# Reviewing an antibody Fv against an ArsR-type domain

The target's only tryptophan lies in a helix near the end of the chain, among leucines, glutamines and glutamates. This helix and its neighbouring strands form the binding site on a bacterial HTH arsR-type domain-containing protein. All structures and outcomes here are computed predictions, plausible but untested by experiment.

Target: MGESSIFKVLSDPQRRDILVMLREGRMSAGEIAEKLGVSPPALSYHLRLLKGAELVTEYKEKNFVYYELNTSVLQELILWVEQFGGRKA

Starting Fv: VH: QVQLVQSGAEVQKPGASVKVSCKASGYTFTVLLINWVRQATGQGLEWMGWMILNSGKTGYAQKFQGRVTLTRNTSISTAYMELTSLRSEDTAVYYCATFLHRIFEKRTYEDYWGQGTLVTVSS VL: DIQLTQSPSSLSASVGDSVTITCRASQGNTHISAWYQQRPGKVPEVLIYAANKLQSGVPSRFSGSGSGTDFTLTISSLQPEDVATYYCQKHYLFATTFGQGTRLEIK

Predicted starting complex, target first:
């Protein structure tokens, strides 16, 4: 699964849209499907990939499955970009 | 394997400044995020700010904005924290630390702390 | 800035007990929580990261749960070496906040 999978997972615009939706708080799978305008099976595929890359955290609460953004992955993406930044003393 | 070694204890008078160093070693190919955290005797942990050692970018806790300055010398892999206009309430142990969830090369949590530097502010 | 409030501030329990410490964030957010243990005279050490993941080398009697604004640390089968102060921590990107701490004693 590794680090190369993260960039591949991020290459899809619908998966990026899901991440942006989650910036304000958790969402149920149903809420995400409605906003994205996709079928539940299509969303389930995207969420599986996002979860496998640790871009989201899945948890169950009663009869609902919720997703939250994992900002630690985004922190590391920022740090990865920063290695190309200026080297000021 | 990462080690953070801090400069020795300081005694300062009110109104003075102090600069604590933190030398990092044992890392390769890793962008290093250094945090500064202080702890007065018998008190809780208080985060002061962060620095990306490689680029020099920083961010500060609101409480310390204007009094703390983070700098670095990349040739010796050293970060510095300078705190100005010292008061007796600034007496504390000051730590440099990394606490960062890594997933790119390994799935680990970086949890490395310097040994701490006691700064005493007394008249 | 996010404020973290831990409950209780201190507690006293017996070896073998199960104890729970709670941490509440002042505002809803999506960044990951961690729990730290600081034994007397030692530097802090992470126990739990990403809300519920156990750090390597930490005994399985420690567990974390929660999401959003409410998180818990549970220590099952309390041991004498668990005497420490426990801190919750949250990040928003690089900005960090610690809870005020919970001091645990063995009676």

Numbering is sequential along each chain. Binder residues are marked VH or VL, and unmarked residues belong to the target. Each design edits the best design so far and is compared with it.

## 1. VH E105Q and VL I32V

Consider VH E105Q with VL I32V, which is predicted to leave binding alone. VH Glu105 in CDR-H3 only grazes Glu3, so glutamine has little to lose. In CDR-L1, VL Val32 keeps the isoleucine's contact with Asn70 and adds Ser72, while VH Phe104 loses Glu3. Neither edit is kept.

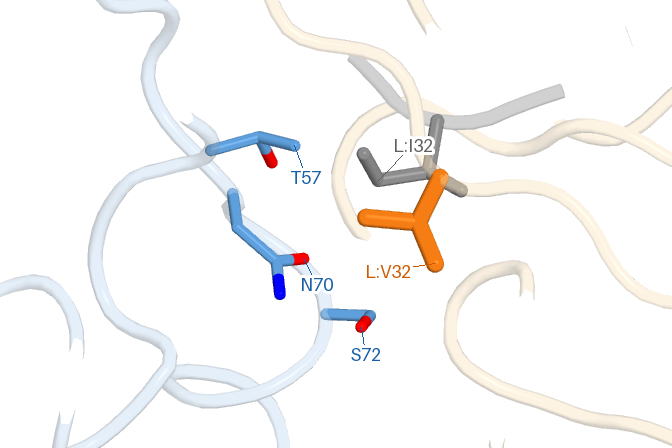
VL I32V near Thr57, Asn70 and Ser72, with the old side chain gray, the new one orange and target residues blue. These views use one predicted model apiece and draw its polar contacts as dashes; the discussion ignores those that don't recur across predictions.

## 2. VH S55Y, VH E105K and VL F94W

In silico, VH S55Y, VH E105K and VL F94W should lower affinity. The variant has no reliable pose and is dropped. VH Ser55 in CDR-H2 normally hydrogen-bonds to Glu82, and VL Phe94 in CDR-L3 rests on Gln75, Ile78 and Leu79. Larger rings may crowd these sites, though the CDR-H3 charge reversal could also contribute.

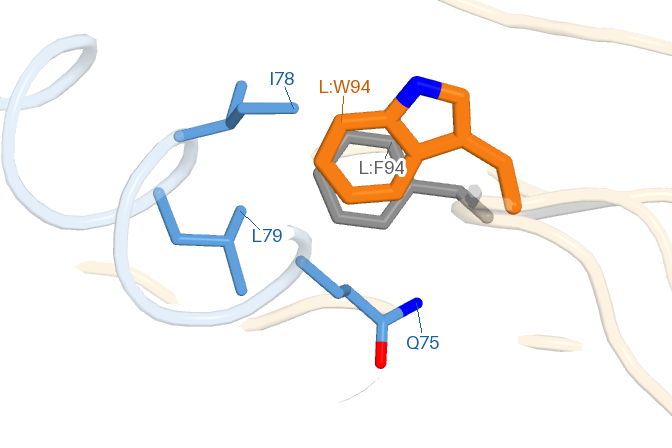
VL F94W beside Gln75, Ile78 and Leu79.

## 3. VH F104R and VH R107S

For the CDR-H3 edits VH F104R and VH R107S, predicted binding holds. VH Phe104 lies against Glu3, Ile6, Phe7, Glu76, Leu77 and Trp80, whereas arginine retains only Glu3. VH Ser107 gives up the salt bridge to Glu54. The contacts do not explain why these losses cost so little, and the edits are not adopted.

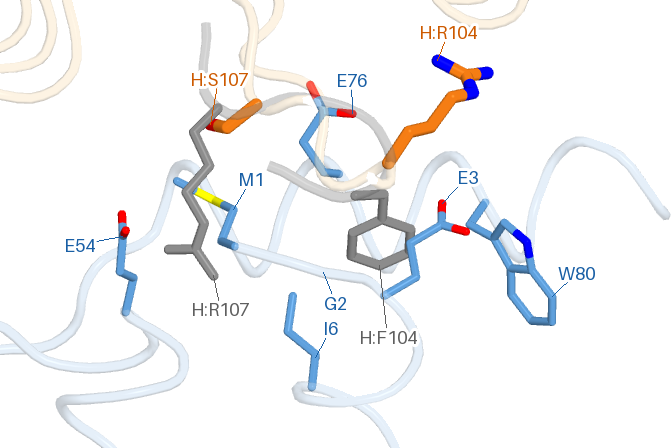
VH F104R and R107S with Glu3, Ile6, Glu54, Glu76 and Trp80.

## 4. VL H31R and VL I32L

The variant with VL H31R and VL I32L is predicted to be affinity-preserving. VL His31 brushes Thr71, while the longer arginine reaches Thr57 and makes a backbone hydrogen bond with Glu68. VL Leu32 loses Asn70. Gain and loss may cancel, and the starting design stays.

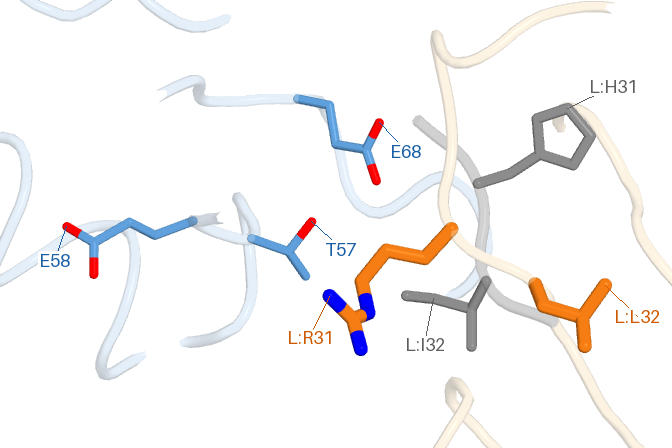
VL H31R and I32L near Thr57, Glu58 and Glu68, with the old binder laid onto the new pose.

## 5. VH I52K and VL F94S

Consider VH I52K with VL F94S, which is expected to worsen binding greatly. No dependable pose emerges. VH Ile52 in CDR-H2 covers Leu79 and Glu82, and VL Phe94 also meets Leu79. Charging one side chain and shrinking the other probably removes hydrophobic cover from the helix. Both edits are discarded.

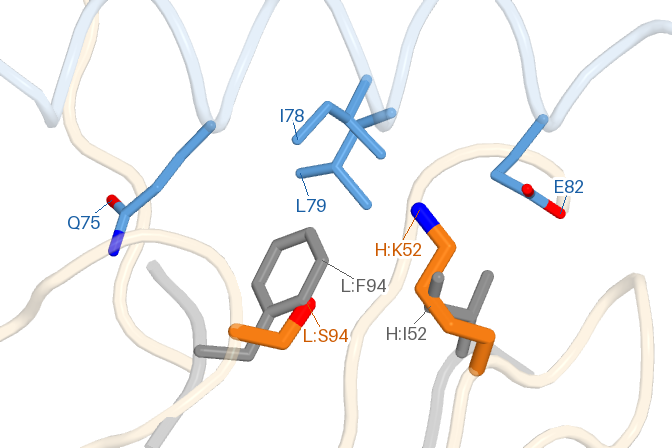
VH I52K and VL F94S laid onto the earlier pose, beside Gln75, Ile78, Leu79 and Glu82.

## 6. VH F29Y and VH I103V

In silico, VH F29Y and VH I103V should raise affinity. VH Phe29 in CDR-H1 has no lasting contact, but tyrosine hydrogen-bonds to Glu76 and lies against Leu79, Trp80 and Gln83. VH Val103 preserves the isoleucine's Val73 contact and backbone bond with Glu76. Nearby, VH Leu32 gains helix contacts as VH Val31 loses them. The tyrosine is a plausible contributor but is not tested alone. Both edits carry forward.

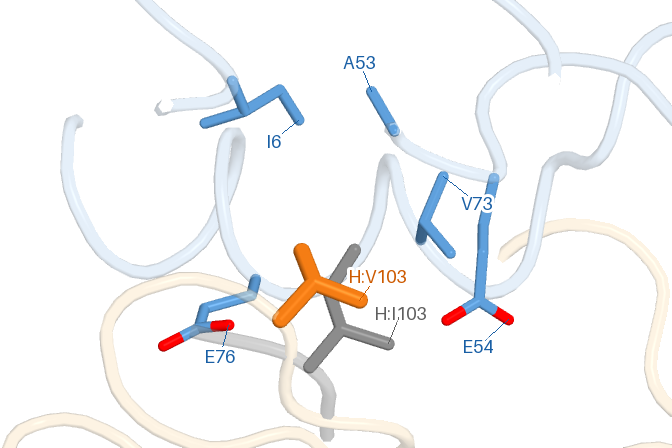
VH I103V among Ile6, Glu54, Val73 and Glu76.

## 7. VH L32I and VH N54W

With VH L32I and VH N54W, modelled binding worsens. VH Ile32 loses the leucine's contacts with Glu82 and Gln83. In CDR-H2, VH Trp54 keeps the asparagine's bond to the Gly85 backbone and meets Arg87, but drops the bond to the Glu82 backbone. VH Tyr29 also leaves Glu76 and Leu79, suggesting a wider rearrangement. Design 6 stays.

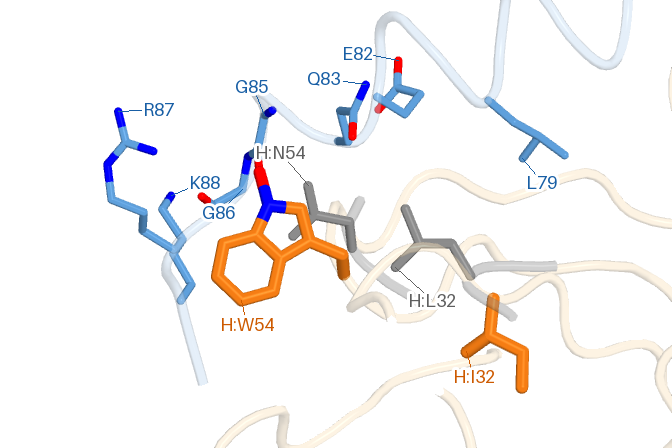
VH L32I and N54W near Glu82, Gln83, Gly85 and Arg87.

## 8. VH E105T, VL H31K and VL I32E

The variant with VH E105T, VL H31K and VL I32E is predicted to be affinity-enhancing. VH Thr105 hydrogen-bonds to Glu76, where glutamate makes no stable contact and would face a like charge. VL Lys31 keeps Thr57, adds Asn70 and forms a backbone bond with Ser72. VL Glu32 replaces a now idle isoleucine and hydrogen-bonds to Thr71, including its backbone.

The pose shifts, bringing VH Val31 back to the helix while VH Tyr29 loses Glu76 and Leu79. Better polar pairing probably helps, though the edits share the credit. All three carry forward.

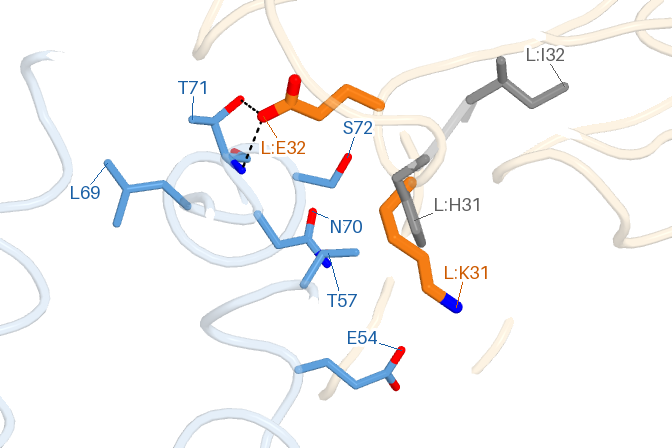
VL H31K and I32E with Thr57, Asn70, Thr71 and Ser72.

## 9. VL E32D and VL L93T

Consider VL E32D with VL L93T, which is predicted to weaken binding. VL Asp32 keeps the bonds to Thr71 and adds Ser72. In CDR-L3, VL Thr93 retains the backbone bonds with Thr71 and Gln75, but trades leucine's packing on Thr71 and Leu74 for Gln75. Lost nonpolar contact may outweigh the added hydrogen bonds. Design 8 stays.

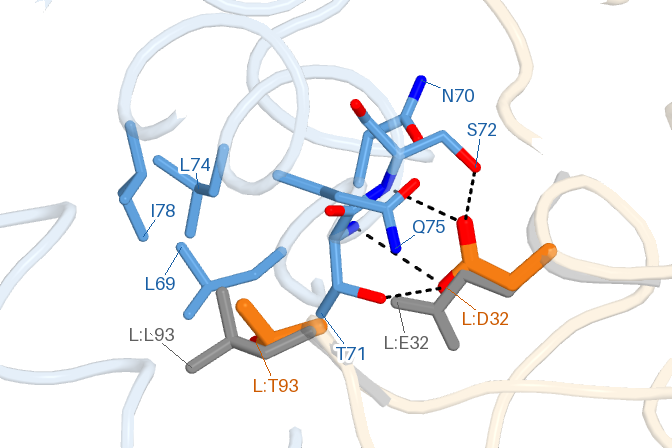
VL E32D and L93T beside Thr71, Ser72, Leu74 and Gln75.

## 10. VH N54W and VH V103H

In silico, VH N54W and VH V103H should lower affinity sharply. VH position 54 moves from skimming Gly86 and Arg87 to resting on Gln83. VH His103 loses valine's contacts with Glu54 and Val73 and its backbone bond with Glu76. A polar ring may fit poorly where small aliphatic side chains sit well, although the tryptophan also appears in the unsuccessful design 7. Neither edit is kept.

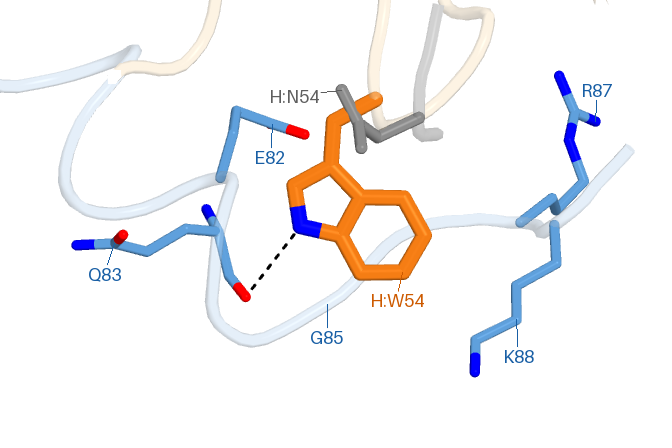
VH N54W near Glu82, Gln83 and Arg87.

## 11. VL H91D and VL L93I

For VL H91D and VL L93I, both in CDR-L3, computed binding worsens. VL His91 hydrogen-bonds to Ser72, but aspartate merely grazes Gln75. VL Ile93 loses Leu74 and the backbone bond with Thr71, perhaps because it branches closer to the backbone than leucine does. Design 8 stays.

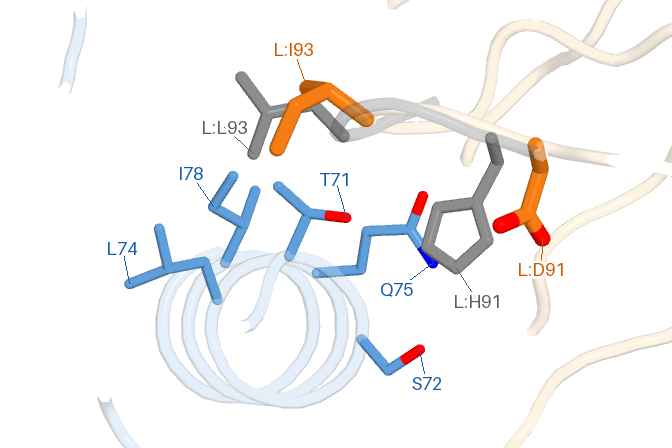
VL H91D and L93I with Thr71, Ser72, Leu74 and Gln75.

## 12. VH L32I and VH L100V

The variant with VH L32I and VH L100V is predicted to be affinity-enhancing. VH position 32 goes from no lasting contact to a faint touch on Ala89. In CDR-H3, VH Val100 keeps Leu79 but releases Gln75. These contacts do not explain the gain. VH L32I also features in design 7, so its effect may depend on partner edits or pose. Both edits carry forward.

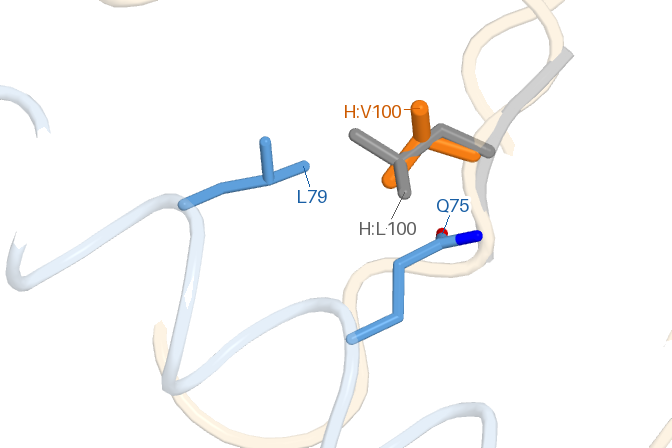
VH L100V beside Gln75 and Leu79.

## 13. VH I52M and VL L93F

Consider VH I52M with VL L93F, which is expected to weaken binding substantially. VH Met52 still meets Leu79 and Glu82. VL Phe93 keeps the backbone bonds and most of leucine's packing, exchanging Gln75 for Leu69. Such similar contacts leave the drop unexplained, though side-chain shape may matter. Design 12 stays.

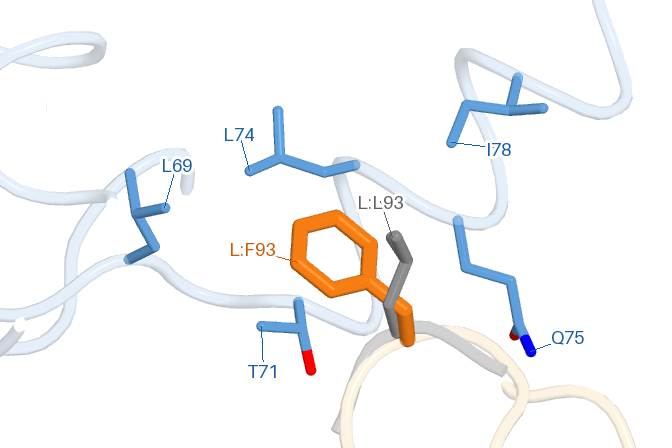
VL L93F among Leu69, Thr71, Leu74, Gln75 and Ile78.

## 14. VH V100R, VH K106S and VL H91M

In silico, VH V100R, VH K106S and VL H91M should lower affinity greatly. VH Arg100 keeps Leu79 and gains a salt bridge to Glu76. However, VH Ser106 loses lysine's slight touch on Glu76, VH Arg102 and VH Val103 lose their hold on it, and VL Met91 loses Ser72. The new bridge may displace more useful interactions. The edits are dropped.

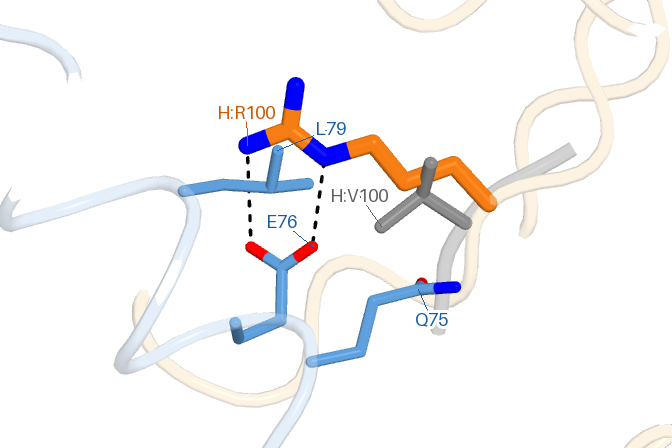
VH V100R with Gln75, Glu76 and Leu79.

## 15. VH T105D and VL K31R

With VH T105D and VL K31R, predicted binding worsens. VH Asp105 loses threonine's hydrogen bonds to Glu76, plausibly through charge repulsion. VL Arg31 stays on Thr57 but lacks lysine's backbone bond with Ser72. Design 12 stays.

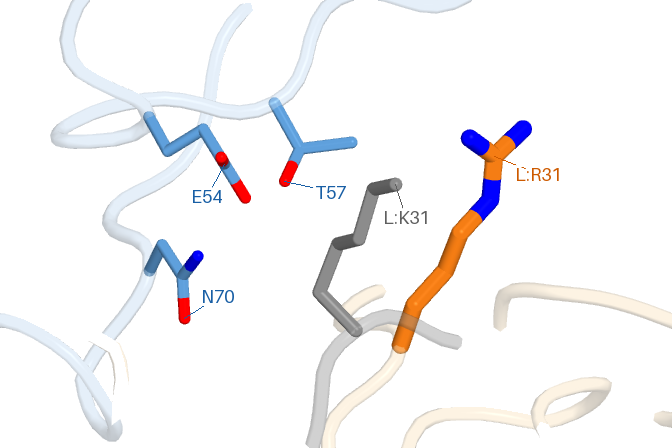
VL K31R near Glu54, Thr57 and Asn70.

## 16. VH Y27W and VH N54T

The variant with VH Y27W and VH N54T is predicted to be affinity-preserving. Neither ring at VH position 27 in CDR-H1 engages the target steadily. VH Thr54 loosens asparagine's contact with Gly86 and loses its bond to the Arg87 backbone, suggesting that this bond is dispensable. Neither edit is adopted.

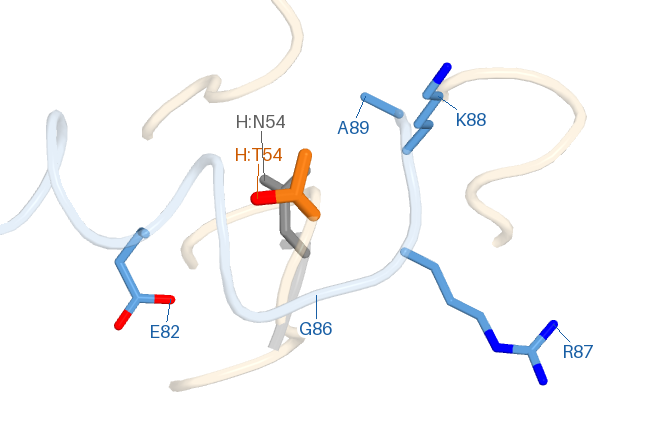
VH N54T beside Glu82, Gly86 and Arg87.

## 17. VH N54Q, VL N29Y and VL H91S

Consider VH N54Q, VL N29Y and VL H91S, which are predicted to worsen binding. VH Gln54 loses Gly86 and Arg87. In CDR-L1, VL Asn29 hydrogen-bonds to Glu68 and the Leu69 backbone, whereas tyrosine only brushes Tyr59 and Glu68. VL Ser91 loses Ser72. Given design 16, the VL losses seem the likelier cause. The edits are discarded.

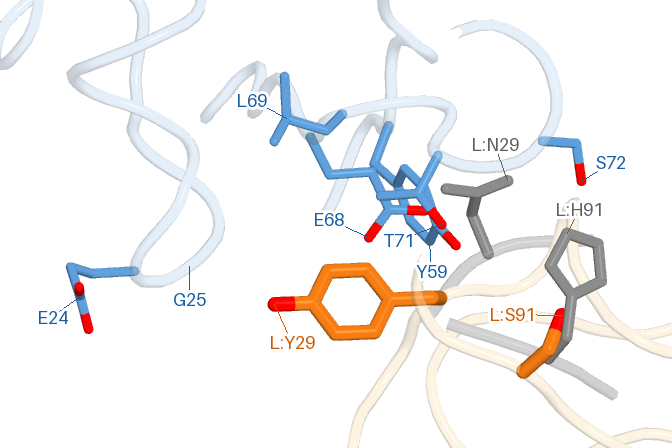
VL N29Y and H91S with Tyr59, Glu68, Leu69 and Ser72.

## What this target wants

Design 12 is the best overall, with a confidently modelled interface and far better predicted binding than the start. It carries VH F29Y, L32I, L100V, I103V and E105T, and VL H31K and I32E.

Final Fv: VH: QVQLVQSGAEVQKPGASVKVSCKASGYTYTVILINWVRQATGQGLEWMGWMILNSGKTGYAQKFQGRVTLTRNTSISTAYMELTSLRSEDTAVYYCATFVHRVFTKRTYEDYWGQGTLVTVSS VL: DIQLTQSPSSLSASVGDSVTITCRASQGNTKESAWYQQRPGKVPEVLIYAANKLQSGVPSRFSGSGSGTDFTLTISSLQPEDVATYYCQKHYLFATTFGQGTRLEIK

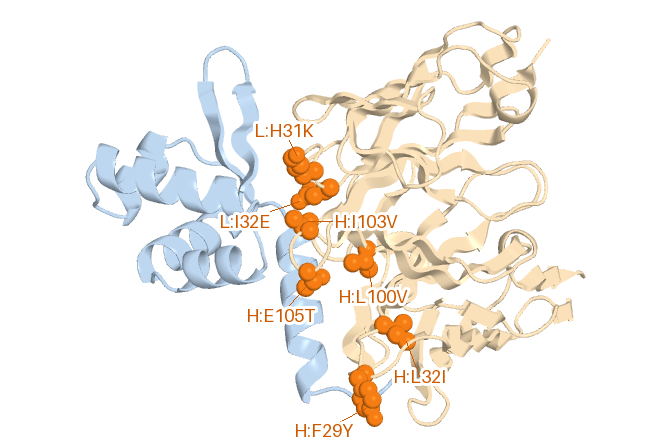
The final complex, with the target pale blue, the binder pale orange and changed side chains as orange spheres.

The predictions favor hydrophobic cover over Leu74, Ile78 and Leu79, supplied by VH Val31, Ile52 and Val100 and by VL Leu93 and Phe94. Shape seems to matter, since even conservative changes at VH 52 and VL 93 appear in weaker designs.

Around this patch, they favor well-placed polar partners. Glu76 takes hydrogen bonds from VH Thr105 and the CDR-H3 backbone, with a small aliphatic residue at VH 103. Glu82 pairs with VH Ser55 and Lys57. The stretch from Glu68 to Ser72 suits VL Asn29, Lys31, Glu32 and His91, and every design that replaces VL His91 has weaker predicted binding.

The predictions argue against acid at VH 105, tryptophan at VH 54 and long charged side chains over Leu79. These lessons are inferred from combined edits. Added contacts alone are a poor guide, as the salt bridge in design 14 shows.